The target is CutC, a PF03932 family protein from Actinomycetes, possibly shown as just one domain.

Target sequence: MAAVSTDGSGLGRVVVELCVGDLAGIDTARSAGADRVEFCRDLSCGGLTPDPAEISEALSRCPSGGLQVLIRSRPGDFVYGDDEIEAMCAQIRAIRAEHDRWIAESSGEDAAAAAAPRLGFVVGALTPDLRIDARATARFVAAAGPHRLTFHRAFDQVVDQAAGLEDLVRLGYERVLTTGGHAAVADLPGLSALVEQAVDRLVILASGGLRSGNVAAALSATGAREVHMRAPADDGERTDPEEARRVVDAVRHRFRV

Starting minibinder sequence: SNKILEVTPIQLANFAEGLAKIAQIGLRNLEMAAEKNGGKVTEQDIKDTADLLDLFFSIAFKFFPAELKESSAARKKAKQ

All structures and effects described here are a structural model's predictions, plausible but never checked by experiment.

The first design combines R28M and N29H in the binder's first helix with F63H in its second. Arg28 grazes the target's Arg201, Asn29 hydrogen-bonds to the backbone of target Arg170, and Phe63 rests against target Arg139. The design ranks far lower than the start, and no reliable binding pose emerges. Losing the asparagine's hydrogen bond may matter, but the mutations cannot be judged separately.

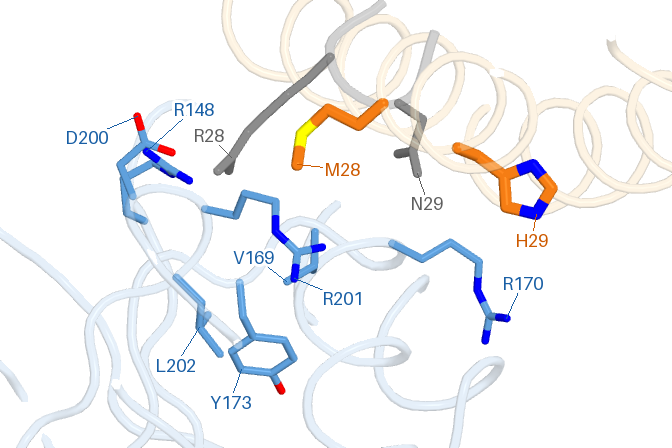
R28M and N29H near target Val169, Arg170 and Arg201, with old side chains gray, new ones orange and target residues blue. Throughout, dashed lines are the polar contacts of just the one model drawn; a bond that most other predictions lack is treated as absent in the text.

Next come E17D, G18S and I25W, all in the first helix. On the target, Glu17 forms a salt bridge with Arg96, Gly18 brushes Ala142 and Gly145, and Ile25 sits against Val141, Leu171 and Gly172. Predicted affinity falls sharply, leaving the binder's placement uncertain. Aspartate shortens the acid's reach, while serine and tryptophan add bulk where space may be tight.

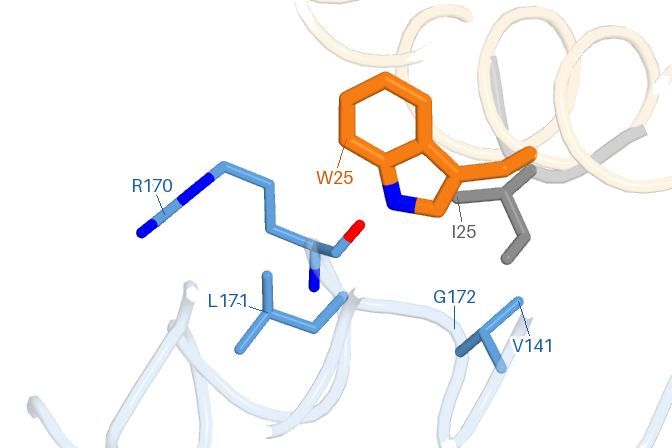
I25W laid onto the starting pose, beside target Val141, Leu171 and Gly172.

R28K alone replaces the arginine that grazes target Arg201. This design ranks far below the start and has no dependable pose. Lysine keeps the positive charge, and so faint a contact does not explain the loss.

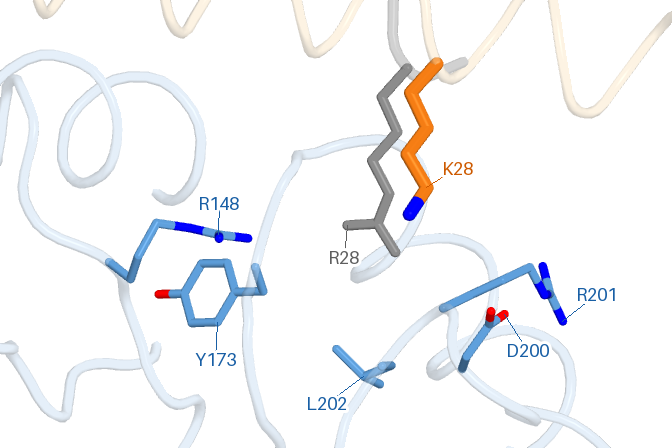
R28K near target Asp200 and Arg201.

Another design joins N29D, L52I and F63L. Binder Asn29 and Leu52, the latter in the second helix, both meet target Arg170, while Phe63 meets target Arg139. Predicted affinity drops steeply, and the complex is too uncertain to read. One possible cause is that aspartate, unlike asparagine, cannot donate a hydrogen bond to a backbone carbonyl.

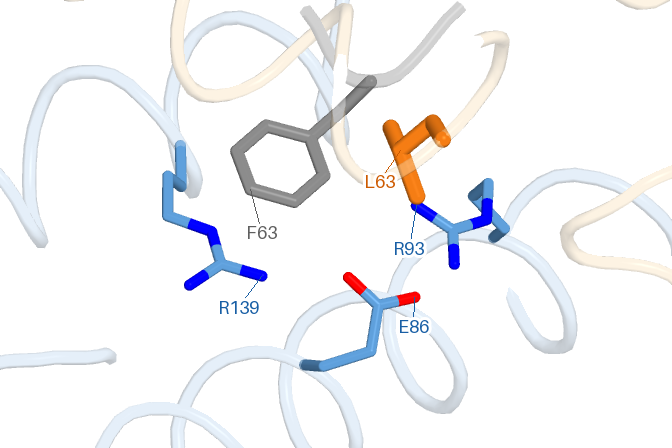
F63L laid onto the starting pose, near target Arg93 and Arg139.

F63L by itself tests the ring that lies against target Arg139. The result ranks much lower than the start. The leucine only skims target Ala142, and binder Glu17 loses touch with target Pro146. A broad aromatic face probably covers this surface better than a small branched side chain.

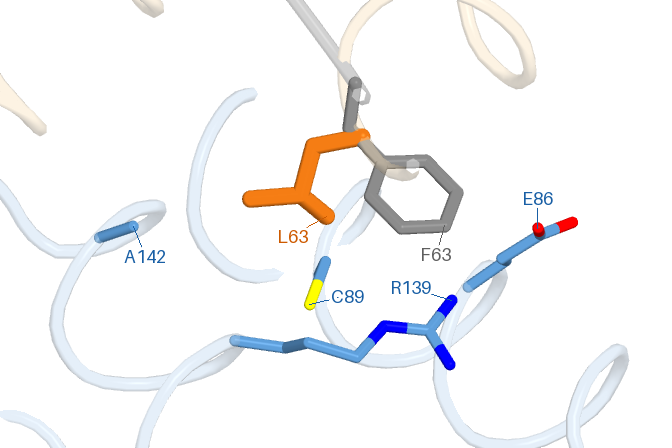
F63L with target Cys89, Arg139 and Ala142.

P65D changes a proline in the second helix that has no lasting contact with the target. Predicted affinity rises, making this the best design so far, and Asp65 is carried forward. The aspartate makes no lasting contact either, but the interface shifts. Binder Asn14 gains a hydrogen bond to target Asp100, Lys21 gains one to the backbone of target His147, and Leu55 reaches target Ala138. Meanwhile, binder Glu17 loses its salt bridge and Ile25 leaves target Val141. Proline constrains the backbone, so removing it may let the helices settle differently.

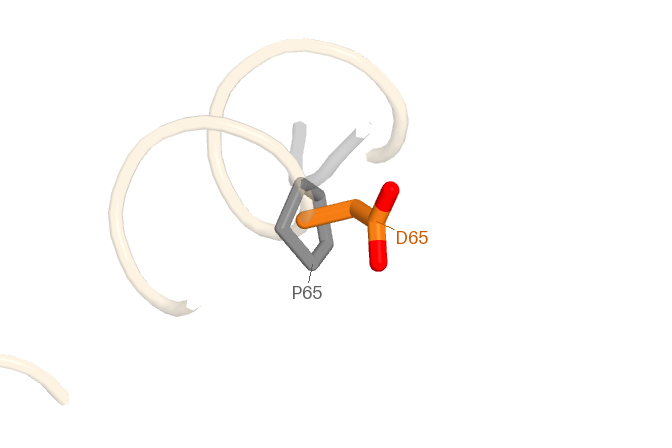
P65D, with no target residue near enough to draw.

On this background, L52I, L55M and F56W alter the second helix. Leu52 touches target Arg170, Leu55 lies on target Arg135 and Ala138, and Phe56 covers target Ala138, Val141 and Leu171. The design ranks far lower, with no credible pose. All the replacements are hydrophobic, which suggests that shape matters here too.

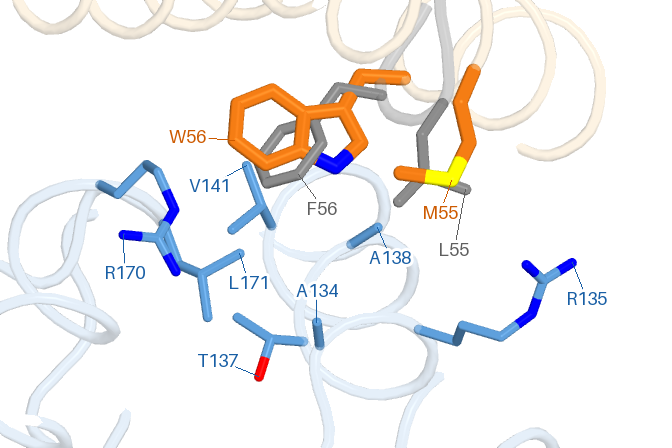
F56W and L55M near target Arg135, Ala138, Val141 and Leu171.

G18S, L52Y and A60H each enlarge a binder side chain. Gly18 lightly touches target Gly145 and Pro146, Leu52 leans on target Arg170, and Ala60 just reaches target Ala142. Predicted affinity falls a long way, and the binder finds no clear placement. Crowding is plausible, since glycine and alanine allow a close approach that larger residues may block.

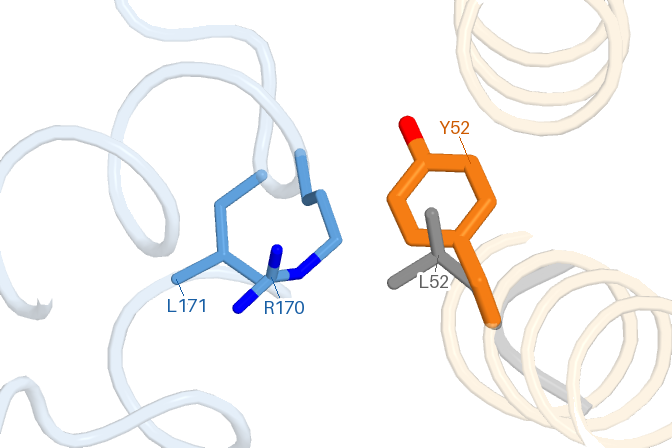
L52Y beside target Arg170 and Leu171.

The next design carries R28Y, T49K and F63M. In the best design so far, Arg28 hydrogen-bonds to the backbone of target Arg201, Thr49 has no regular partner, and Phe63 nestles among target Cys89, Arg139, Ala142 and Ala143. The combination ranks much lower. Tyr28 still touches the target's Arg201 but loses the hydrogen bond, Lys49 stays unengaged, and Met63 keeps the ring's neighbors. The missing bond or a looser fit by flexible methionine could be responsible.

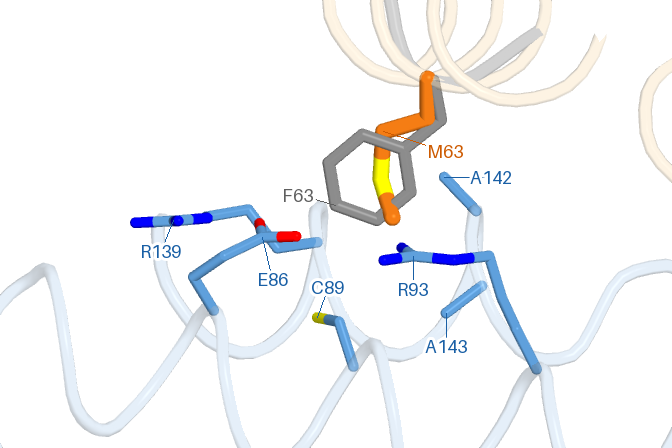
F63M among target Cys89, Arg139, Ala142 and Ala143.

E17Q, L55Q and F56H follow. On the target, Glu17 touches Pro146, Leu55 meets Arg135 and Ala138, and Phe56 spans Ala138, Val141 and Leu171. Predicted affinity falls. Gln17 keeps its contact, but Gln55 hardly reaches its partners and His56 loses target Leu171. Binder Arg28 also loses its hydrogen bond, although Glu67 gains a salt bridge with target Arg96. Polar side chains probably suit this largely nonpolar patch less well.

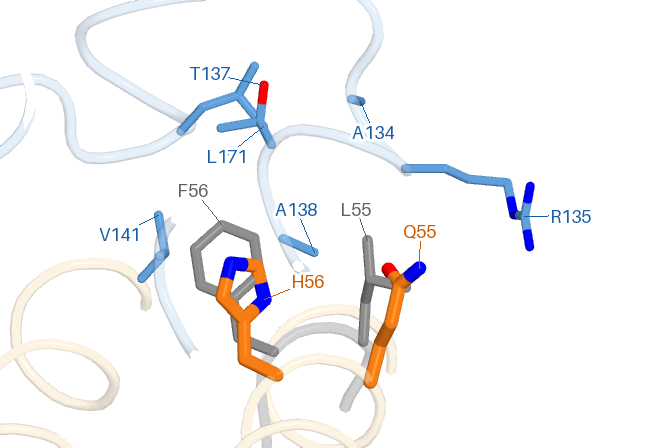
F56H and L55Q near target Arg135, Ala138, Val141 and Leu171.

L55E puts an acid in place of the leucine on target Arg135 and Ala138. The design ranks far lower. Glu55 keeps only the alanine contact and forms no salt bridge with the arginine. Among other shifts, binder Phe56 loses target Leu171 and Met32 loses target Arg201. The likely cost is a charge left unpaired against a nonpolar surface.

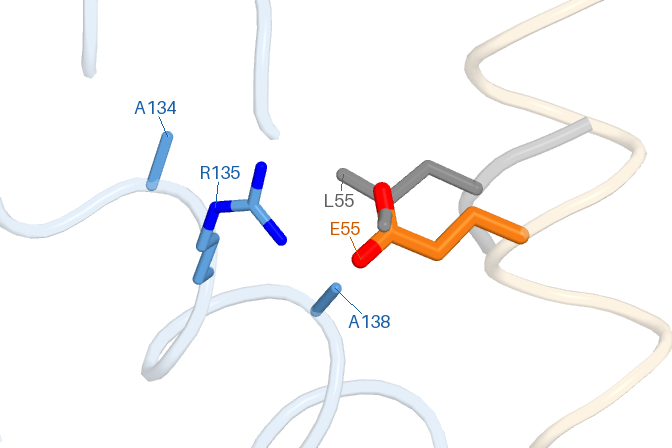
L55E beside target Arg135 and Ala138.

K36H replaces a first-helix lysine with no persistent target contact. Predicted affinity declines. The histidine has no such contact either, so the interface offers no direct explanation, though a loss of positive charge or helix stability could contribute.

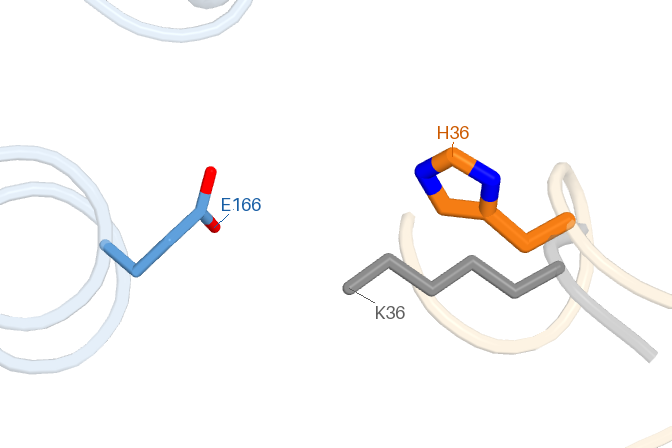
K36H near target Glu166.

K21H, R28K and F56Y then arrive together. Lys21 bonds to the backbone of target His147 but lies near the similarly charged target Arg148. Arg28 bonds to the backbone of target Arg201, and Phe56 covers target Ala138, Val141 and Leu171. This design ranks far higher and becomes the best design so far, with all three mutations retained.

His21 now lies against target Arg148 and hydrogen-bonds to it, while Lys28 preserves the bond to target Arg201. Tyr56 keeps the ring on target Ala138 and Val141 and adds a hydrogen bond to the backbone of target Leu171. Elsewhere, binder Phe63 reaches target Arg93, and Glu67 pairs with target Arg96. Relief of charge repulsion and the tyrosine's added bond are plausible gains, but neither is isolated. R28K did badly alone in the starting design, so its effect may depend on its surroundings.

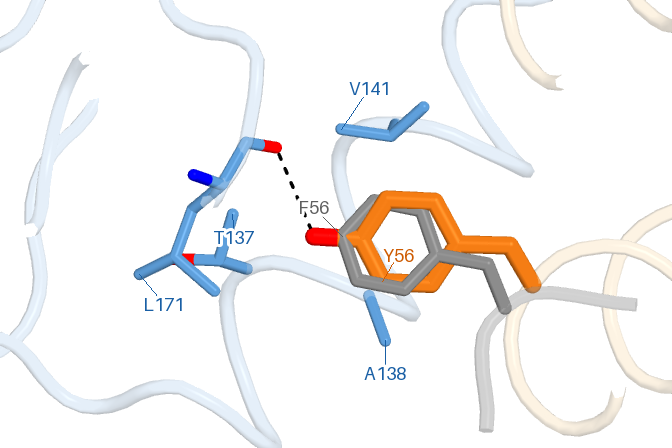
F56Y with target Ala138, Val141 and Leu171.

E70T removes a second-helix glutamate that forms a salt bridge with target Arg93. Predicted affinity is essentially unchanged, and Glu70 stays. The threonine has no stable contact, and the bridge from binder Glu67 to target Arg96 disappears too. These pairs seem to contribute little, perhaps because water competes for their charges.

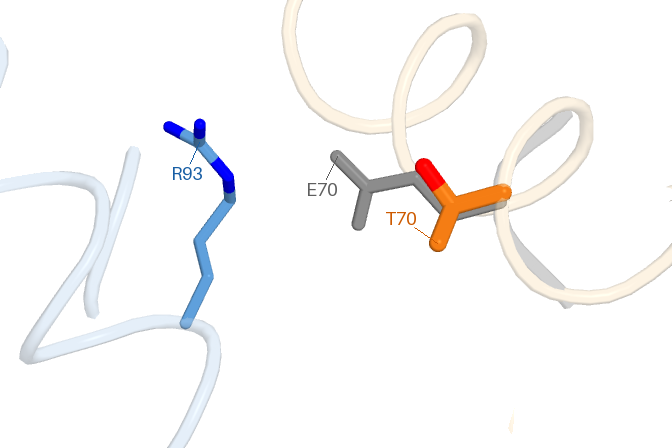
E70T beside target Arg93.

L52F, L55W and Y56D revisit the middle of the second helix. Leu52 skims target Arg170 and Leu171, Leu55 rests on target Ala138, and Tyr56 combines ring packing with its bond to target Leu171. The design ranks far lower and yields no trustworthy pose. Aspartate would put a charge where the ring covers nonpolar residues, and the larger neighbors may add crowding.

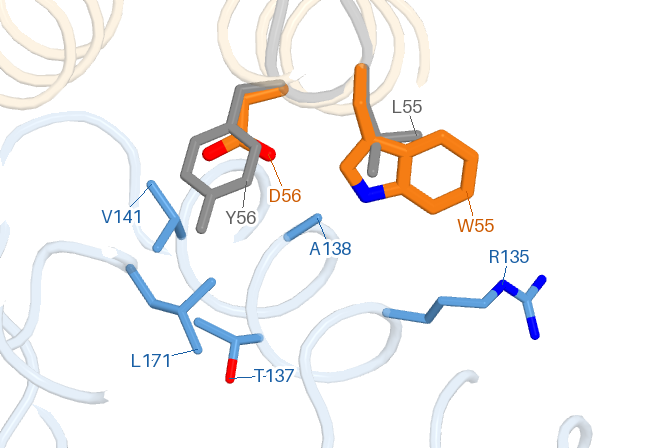
Y56D and L55W laid onto the earlier design's pose, near target Ala138, Val141 and Leu171.

I59L reshapes the second-helix residue that contacts target Ala138, Arg139 and Ala142. Predicted affinity rises, and Leu59 joins the best design so far. The leucine keeps the first two partners and gives up target Ala142, so added contacts do not explain the gain. Leucine favors helices more than isoleucine does, and its branching may fit more comfortably.

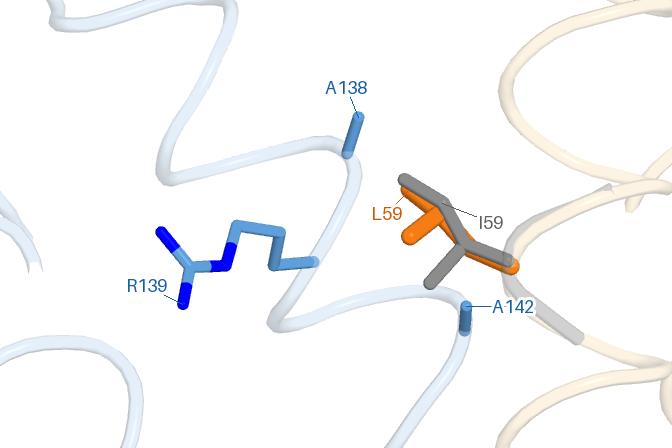
I59L against target Ala138, Arg139 and Ala142.

E67H replaces a second-helix glutamate that now sits close to the like charge of target Asp100. The design ranks far lower, without a convincing pose. Removing the apparent repulsion is evidently not enough. Binder Glu67 paired with target Arg96 in some earlier designs, but the contacts leave a loss this large unexplained.

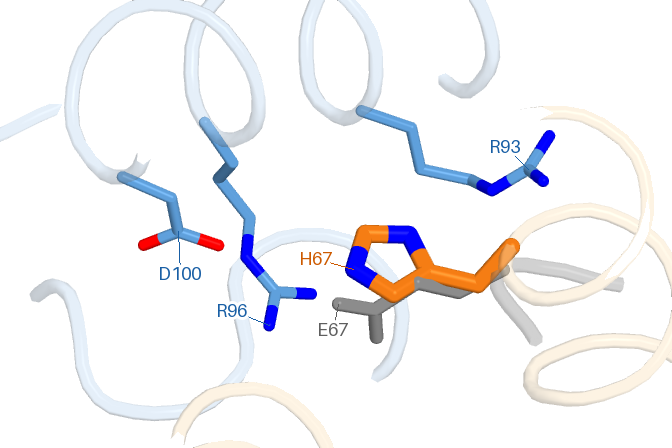
E67H laid onto the earlier design's pose, near target Arg93, Arg96 and Asp100.

The best design overall carries K21H, R28K, F56Y, I59L and P65D. It ranks far higher than the start, and its interface is predicted with confidence.

Final sequence: SNKILEVTPIQLANFAEGLAHIAQIGLKNLEMAAEKNGGKVTEQDIKDTADLLDLYFSLAFKFFDAELKESSAARKKAKQ

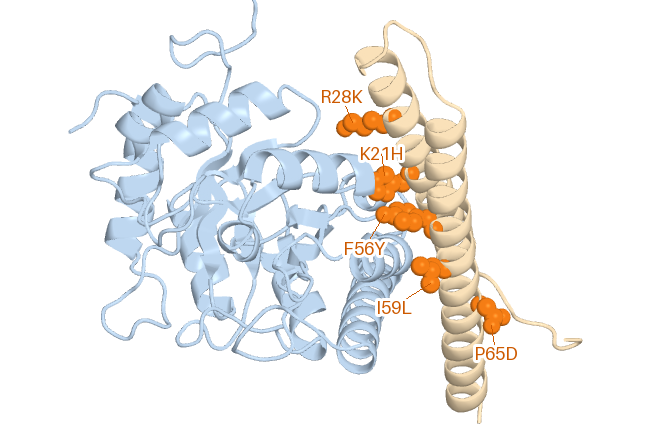
The final complex, with the target pale blue, the binder pale orange and the changed side chains as orange spheres.

The predictions favor a binder whose second helix lays nonpolar side chains across the target's Ala138, Arg139, Val141 and Ala142. That means leucine at binder positions 55 and 59, phenylalanine at 63, and an aromatic ring at 56, where tyrosine also bonds to the backbone of target Leu171. The first helix supplies hydrogen bonds, from Asn14 to target Asp100, His21 to target Arg148, Lys28 to the backbone of target Arg201, and Asn29 to the backbone of target Arg170. Binder Ile10, Ile25 and Met32 add packing.

The predictions also prefer aspartate to proline at binder position 65 and favor keeping Lys36 and Glu67, while the salt bridge from Glu70 appears dispensable. They argue against an acid at 55 or a leucine at 63. Less certainly, because these mutations came in groups, they discourage small polar residues at 56, substitutes for Asn29, and extra bulk at 18, 25, 52 and 60.